The surface that this nanobody covered was a largely hydrophobic stretch of a transcription termination/antitermination NusG family protein from Blautia. It ran from a loop and strand bearing aromatic side chains, across a patch of leucine and isoleucine, to a helix on which leucines lay beside glutamates. All structures and binding effects described here were predicted by computation, and none was measured.

Target sequence: MWYVMQVRTGTEENIRCQCQRLISSNVLERCFIPYYQQKKRFQGEWHIQERILFPGYVFLIAQNLECLSESLRKVIGMTRLLGTGEDIIPLSQEEVNLLLKLGKEEQLVAMSTGII

Starting nanobody, numbered sequentially rather than by an antibody scheme: ELQLVESGGGLVQAGGSLTVSCAASGRSLAGLMAGWSRQAPGKERELVAVILWESHTIYADTVKGRFTISRDNAKNTLYLQMNSLKPEDTAMYYCAAYAKDPGGNTYWGQGTQVTVSG

Folding the sequences together gives this model.
Amino acid sequence: MWYVMQVRTGTEENIRCQCQRLISSNVLERCFIPYYQQKKRFQGEWHIQERILFPGYVFLIAQNLECLSESLRKVIGMTRLLGTGEDIIPLSQEEVNLLLKLGKEEQLVAMSTGII
Amino acid sequence: ELQLVESGGGLVQAGGSLTVSCAASGRSLAGLMAGWSRQAPGKERELVAVILWESHTIYADTVKGRFTISRDNAKNTLYLQMNSLKPEDTAMYYCAAYAKDPGGNTYWGQGTQVTVSG
Repeated sequence: MWYVMQVRTGTEENIRCQCQRLISSNVLERCFIPYYQQKKRFQGEWHIQERILFPGYVFLIAQNLECLSESLRKVIGMTRLLGTGEDIIPLSQEEVNLLLKLGKEEQLVAMSTGII
Repeated sequence: ELQLVESGGGLVQAGGSLTVSCAASGRSLAGLMAGWSRQAPGKERELVAVILWESHTIYADTVKGRFTISRDNAKNTLYLQMNSLKPEDTAMYYCAAYAKDPGGNTYWGQGTQVTVSG
């Protein structure tokens, strides 16, 4: 299931790195930040600038919410998992697909750099 | 079955304000993921704002602090209040929603033009 974690804007990569380091892959399947590329031509050469598609948000794939929530207590700077009231609500794959399409027509490969 | 119709676009001076609306029919917007994208001529469509579930809102950096998305469930209408408008905000504004119909469908409106001069 997909979950969305709200974080302070500018801390997304730090928190993704904490998640990869501190949380077992048995609990957290993937920690993901969507990026998009802006291509600019300067002096006859193409330059690529990558930007976070949803600043202040990190996407998580996990099977067990209770285990995920407990493991996230170790992550410094996490604000909350998104939902309604006190309930954490996962997103379906189709809902994630719409959210990404609202962001850009072309979806870029996520830069999940959990390798240290 | 879910139909979305945008309205309220027009010409406005830079620094001005405008509200666009997205009237839904055939199904309630309550609790659905719904939002606004925009497309300027010669550019790709880009996010403006989205509501998740009942009230969680996400904004593009370029509009954060200037634009407000809201939904009135009694009127079955999604709104985008745009303040401090800039020429760069000139675009066709599209409403979209995800409905859990059989098969799970995404619906888009036809768009409303916003033109910011000045």

At the outset, the binder's CDR2 lay over target Tyr57, Leu82 and Ile89, while Met33 of CDR1 and parts of CDR3 met the helix. Each step altered the best design so far, called the template.

The first step, A97V/K100N, changed CDR3 where Ala97 grazed target Leu98 and Lys100 grazed target Glu95. The variant was predicted to bind far less avidly than the template, and no reliable bound arrangement emerged. A branched valine may have distorted the loop, or the lysine's charge may have mattered near the acidic helix, but the two effects could not be separated.

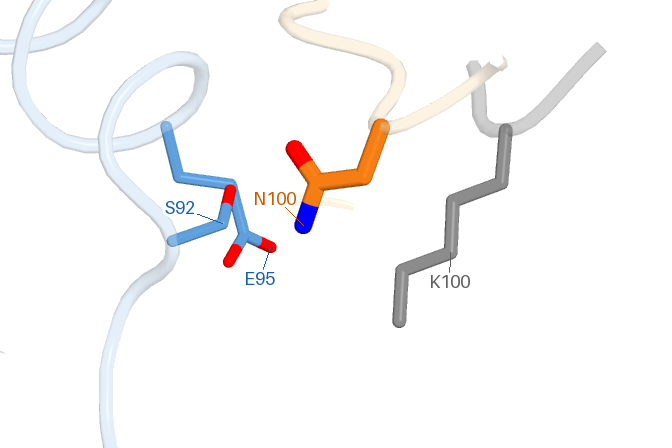
K100N is overlaid on the template's pose near target Ser92 and Glu95, with the old side chain gray, the new one orange and target residues blue. Dashes in these pictures mark polar contacts in a single prediction; the description keeps to bonds found in a majority of the models.

Y98R replaced a CDR3 tyrosine that rested against target Glu94 and Glu95. In silico, affinity declined sharply relative to the template. Although arginine might seem a natural partner for glutamates, the variant could not be placed on the target with confidence. Its long, charged side chain may have fitted this part of the loop poorly.

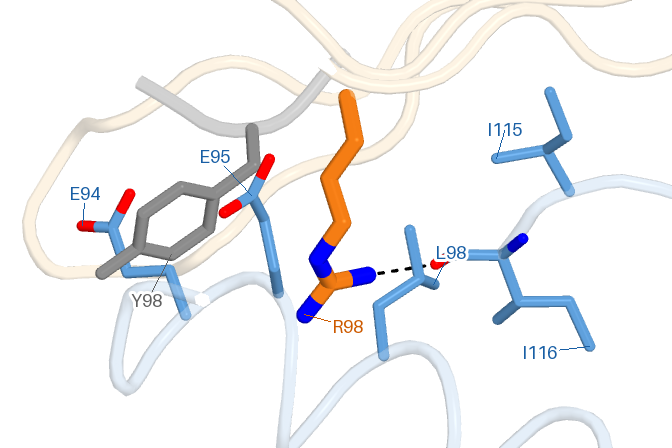
Y98R is shown with target Glu94, Glu95 and Leu98.

In CDR2, L52W enlarged a leucine that only brushed target Leu82. This form of the binder was expected to grip much less tightly. Its position on the target was uncertain, perhaps because the indole was too bulky for the available space.

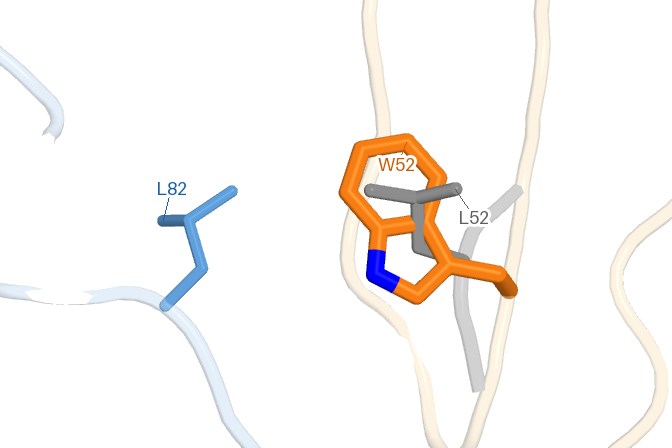
L52W is overlaid on the template's pose beside target Leu82.

Y98F removed the hydroxyl from the binder tyrosine lying on target Glu94 and Glu95. The variant was predicted to bind about as avidly as the template, which remained the starting design. Phenylalanine met the same glutamates, suggesting that the hydroxyl contributed little.

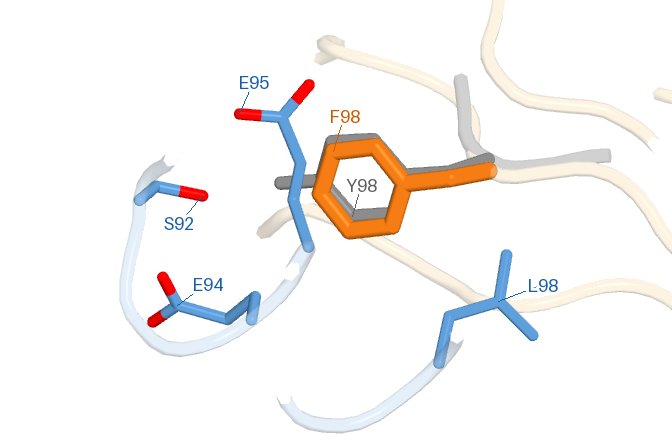
Y98F is shown with target Ser92, Glu94, Glu95 and Leu98.

W53Y/Y98T changed that tyrosine again, together with CDR2 Trp53, which covered target Leu82, Gly83, Thr84, Ile89 and Leu91. Computed affinity improved, and the variant became the template. Tyr53 kept most of this packing and formed a hydrogen bond to the backbone of target Ile89, while Thr98 lay against target Glu94 and Leu98. Binder His56 lost its hydrogen bond to target Arg80. A ring that both covers a loop and bonds to its backbone plausibly suited the site, although either substitution could have supplied the gain.

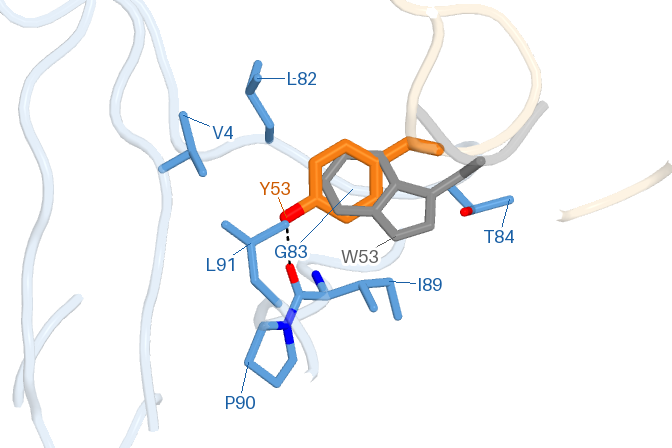
W53Y is shown among target Leu82, Gly83, Thr84, Ile89 and Leu91.

Next came A34M/L52F/I58M. Ala34 in CDR1 had no steady partner, while in CDR2 Leu52 skimmed target Leu91 and Ile58 leaned on target Tyr57. The modelled binder gripped more tightly, and all three substitutions were carried forward. Phe52 packed against target Val4 and Leu91, Met58 spread across target Phe54, Tyr57 and Phe59, and Met34 just reached target Leu98. Elsewhere, binder Val50 met target Leu99, and framework Ser37 and Lys64 gained hydrogen bonds to the target backbone. Fuller coverage of the hydrophobic surface probably helped, though no substitution was tested alone.

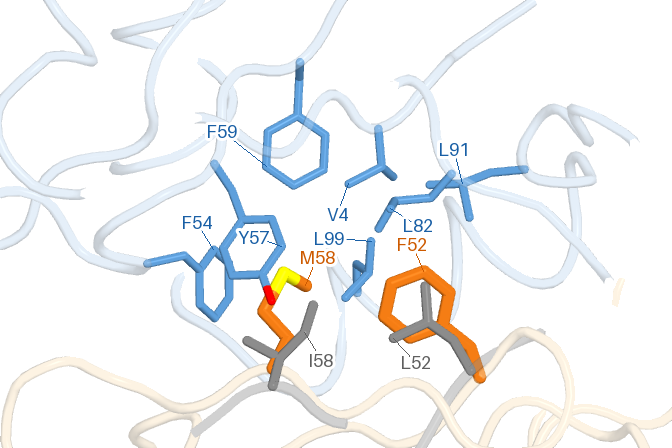
I58M and L52F are shown with target Val4, Phe54, Tyr57, Phe59 and Leu91.

A96V altered an alanine at the base of CDR3 that lightly touched target Leu98 and Leu102. The binder was predicted to bind far more avidly, and it became the template. Val96 settled against target Leu98, binder Leu47 gained contact with Leu98 and Leu99, and binder Met58 also reached Leu99. Binder Ser37 lost its backbone hydrogen bond, and Glu44 lost both a salt bridge to target Lys104 and an unfavorable approach to target Glu106. The small increase in bulk seems to have seated the binder better on the helix's leucines.

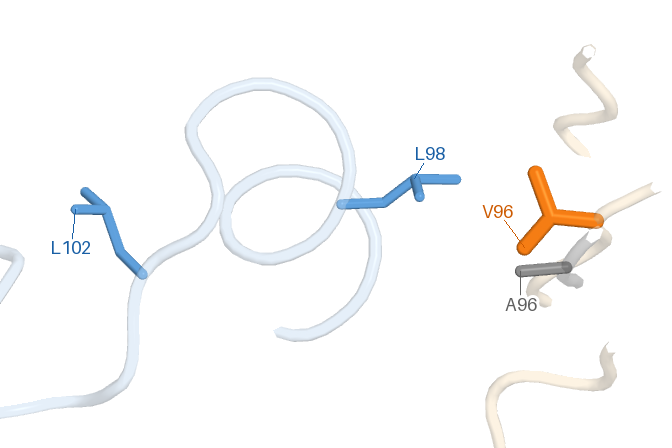
A96V is shown beside target Leu98 and Leu102.

V50E/E54R/T106S changed Val50, which packed against target Leu99, Glu54, which grazed target Thr84, and Thr106, which hydrogen-bonded to target Glu94. In silico, affinity fell steeply relative to the template, and no convincing complex was found. Pressing a carboxylate against a leucine was a likely cost, since the charge would shed water without gaining a partner, but the other substitutions may have contributed.

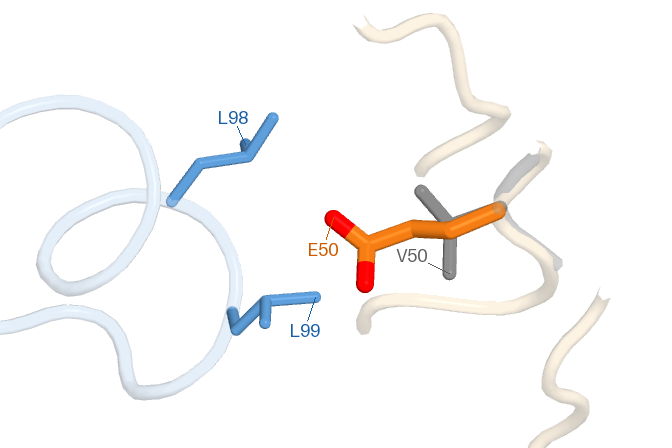
V50E is overlaid on the template's pose near target Leu98 and Leu99.

H56F/M58L concerned the CDR2 residues around target Tyr57. His56 hydrogen-bonded to that tyrosine and lay against it and target Leu82, while Met58 touched it along with target Phe54 and Leu99. This form was expected to grip far less tightly. The binder shifted, and of those partners Phe56 kept only Leu82 and Leu58 only Phe54. Binder Phe52 also left target Leu82 and Leu91. Releasing the target tyrosine may have removed an anchor for the whole loop.

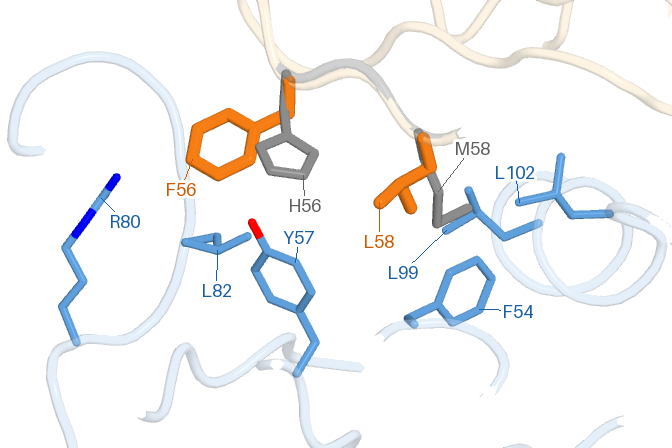
H56F/M58L is shown near target Phe54, Tyr57, Leu82 and Leu99, with the template overlaid on the variant's pose.

H56M changed only the histidine bonded to target Tyr57. The variant was predicted to bind much less avidly than the template. Methionine still lay against target Tyr57 and Leu82, but the hydrogen bond was gone and the binder moved, again drawing its Phe52 off target Leu82 and Leu91. Packing alone was apparently no replacement for the directional bond of the imidazole.

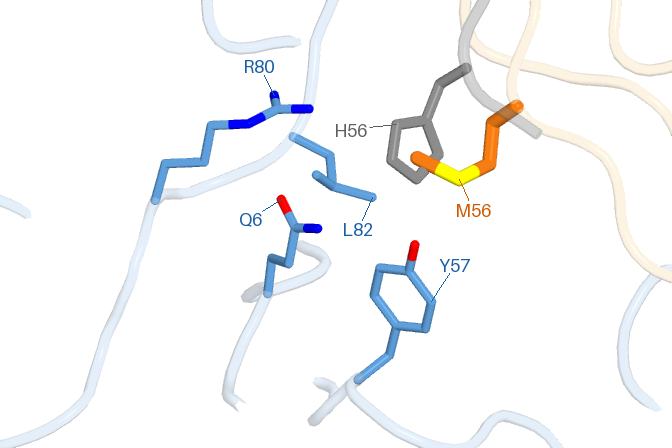
H56M is shown with target Gln6, Tyr57, Arg80 and Leu82.

In CDR1, M33R replaced a methionine stretched across target Glu95, Leu98 and Leu99. Computed affinity dropped far below that of the template. Arginine formed a salt bridge with target Glu95, bonded to the backbone of Pro90 and touched Leu91, but it abandoned the helix's leucines. In the shifted complex, binder Leu47 and Val50 also lost target Leu99. The new polar bonds evidently did not repay the lost hydrophobic packing.

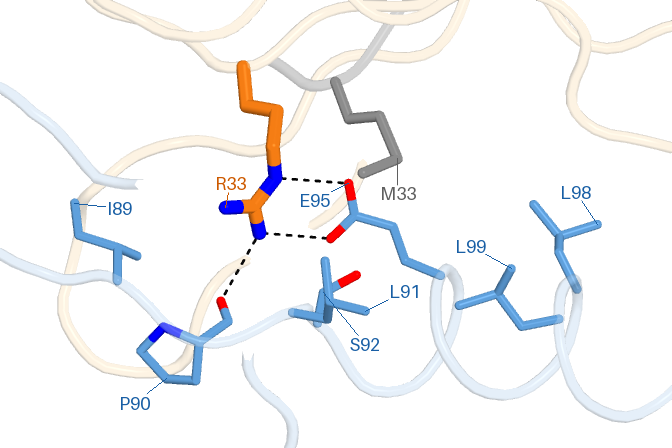
M33R is shown with target Pro90, Leu91, Glu95, Leu98 and Leu99.

Y59F trimmed a CDR2 tyrosine in glancing contact with target Leu53, Phe54 and Pro55. The modelled binder gripped about as tightly, and the template was retained. Phenylalanine made the same marginal contacts, and binder Thr98 picked up target Glu94. The hydroxyl appeared dispensable at this peripheral site.

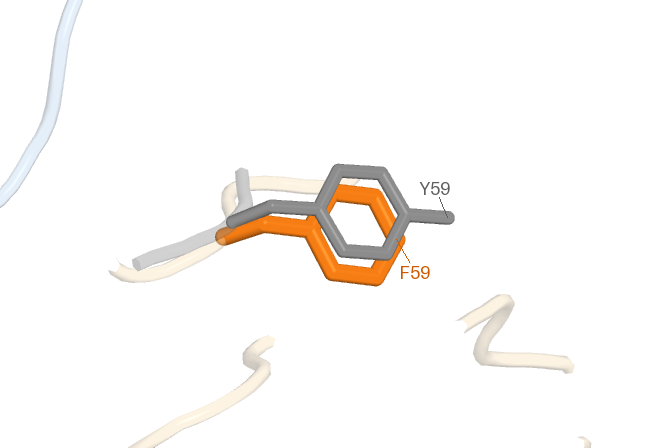
Y59F is shown with no target residue close enough to be drawn.

E54Y placed a ring where the binder's glutamate scarcely reached target Thr84. The variant was predicted to bind about as avidly as the template and was not adopted. Tyr54 covered target Gly83, Thr84 and Ile89, but its neighbor Tyr53 lost contact with target Leu82 and Gly83, along with its bond to the Ile89 backbone. The adjacent rings seem to have competed for one patch, so that gains and losses cancelled.

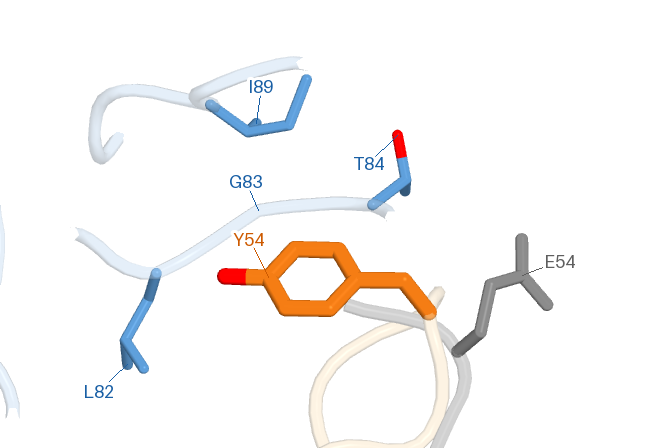
E54Y is shown with target Leu82, Gly83, Thr84 and Ile89.

Y53M/T57Y/T106R replaced Tyr53, which lay on the target loop and bonded to Ile89, Thr57, whose backbone bonded to target Tyr57, and Thr106, the partner of target Glu94. In silico, affinity declined greatly relative to the template. Met53 retained most of the packing without the hydrogen bond, the backbone bond at binder position 57 survived, and Arg106 merely brushed target Lys101. The binder shifted, and its His56 parted from target Tyr57. The lost hydrogen bonds offered a plausible cause, though no single substitution could be blamed.

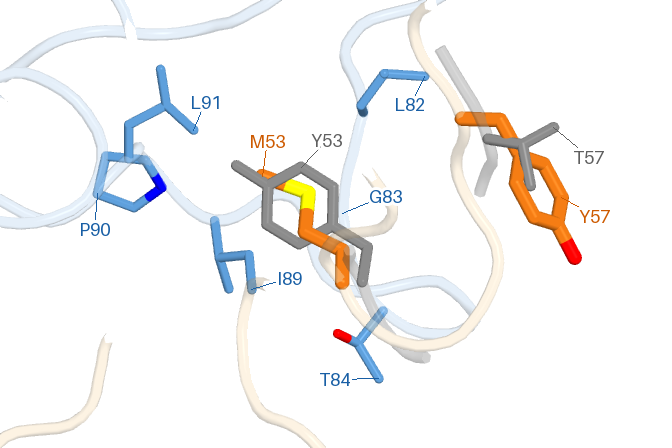
Y53M and T57Y are shown with target Leu82, Gly83, Thr84 and Ile89.

Y53W/H56I/M58W changed the CDR2 tyrosine bonded to target Ile89, together with the histidine and methionine that held target Tyr57. This form was expected to grip far less tightly, and it yielded no dependable model of the complex. Tryptophan had been accommodated at position 53 in the starting design, so the loss of histidine or the bulk at position 58 seemed the likelier cause.

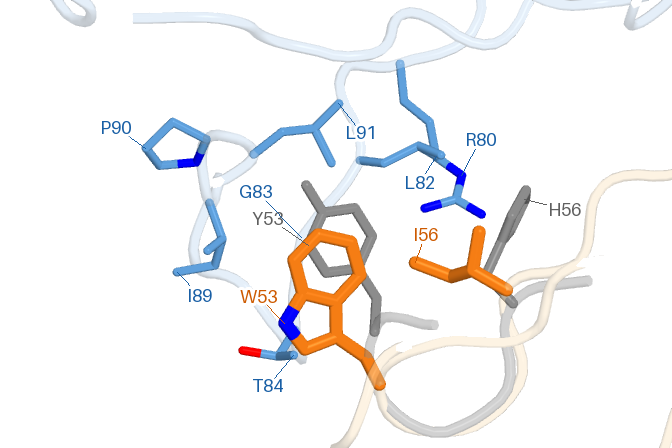
Y53W and H56I are overlaid on the template's pose near target Arg80, Leu82 and Ile89.

Y53F/M58W kept His56 but changed the tyrosine on target Leu82 and Ile89 and the methionine among target Phe54, Tyr57 and Leu99. The binder was predicted to bind far less avidly than the template, and its placement was too uncertain for contacts to be assigned. Both variants bearing Trp58 had fared this way, which suggested crowding, although removal of the Tyr53 hydroxyl may also have counted.

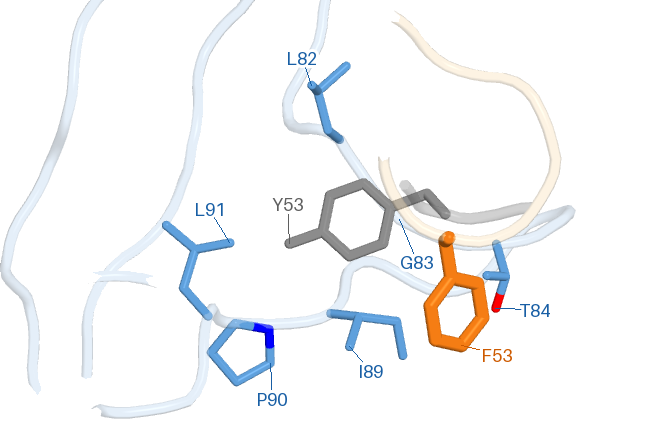
Y53F is overlaid on the template's pose near target Leu82, Gly83, Thr84 and Ile89.

The best design overall was the template established in the seventh step. It carried A34M/L52F/W53Y/I58M/A96V/Y98T and was predicted to bind far more tightly than the starting nanobody, with a confidently modelled interface.

Final sequence: ELQLVESGGGLVQAGGSLTVSCAASGRSLAGLMMGWSRQAPGKERELVAVIFYESHTMYADTVKGRFTISRDNAKNTLYLQMNSLKPEDTAMYYCVATAKDPGGNTYWGQGTQVTVSG

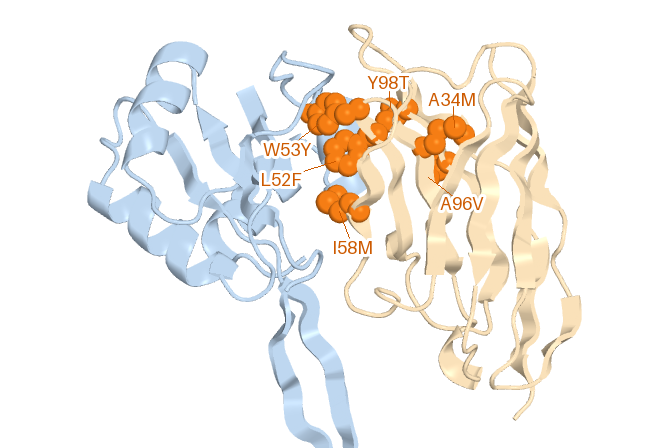
The final complex is shown with the target pale blue, the binder pale orange and the side chains that differ from the start as orange spheres.

The predictions favored a binder that covered target Leu98 and Leu99 with nonpolar side chains, supplied here by Met33, Leu47, Val50, Val96 and Trp108. Among these, valine at position 96 gave a large computed gain on its own. In CDR2, the preferred combination was phenylalanine at 52 against target Leu82 and Leu91, tyrosine at 53 bonded to the target's Ile89 backbone, histidine at 56 bonded to target Tyr57, and a flexible methionine at 58 spanning target Phe54, Tyr57 and Leu99. Polar contacts bordered this core, with binder Lys100 paired to target Glu95, Thr106 to Glu94, Asp61 to Arg51 and Glu44 to Lys101.

Tyrosine at binder position 54 and phenylalanine at 59 made little predicted difference. The models disfavored arginine at 33 or 98 despite the nearby glutamates, tryptophan at 52, and nonpolar replacements for His56. Glutamate at 50 and tryptophan at 58 were also suspect, though they were tried only alongside other substitutions. On this surface the predictions rewarded closely fitted hydrophobic side chains, held in register by well-placed hydrogen bonds.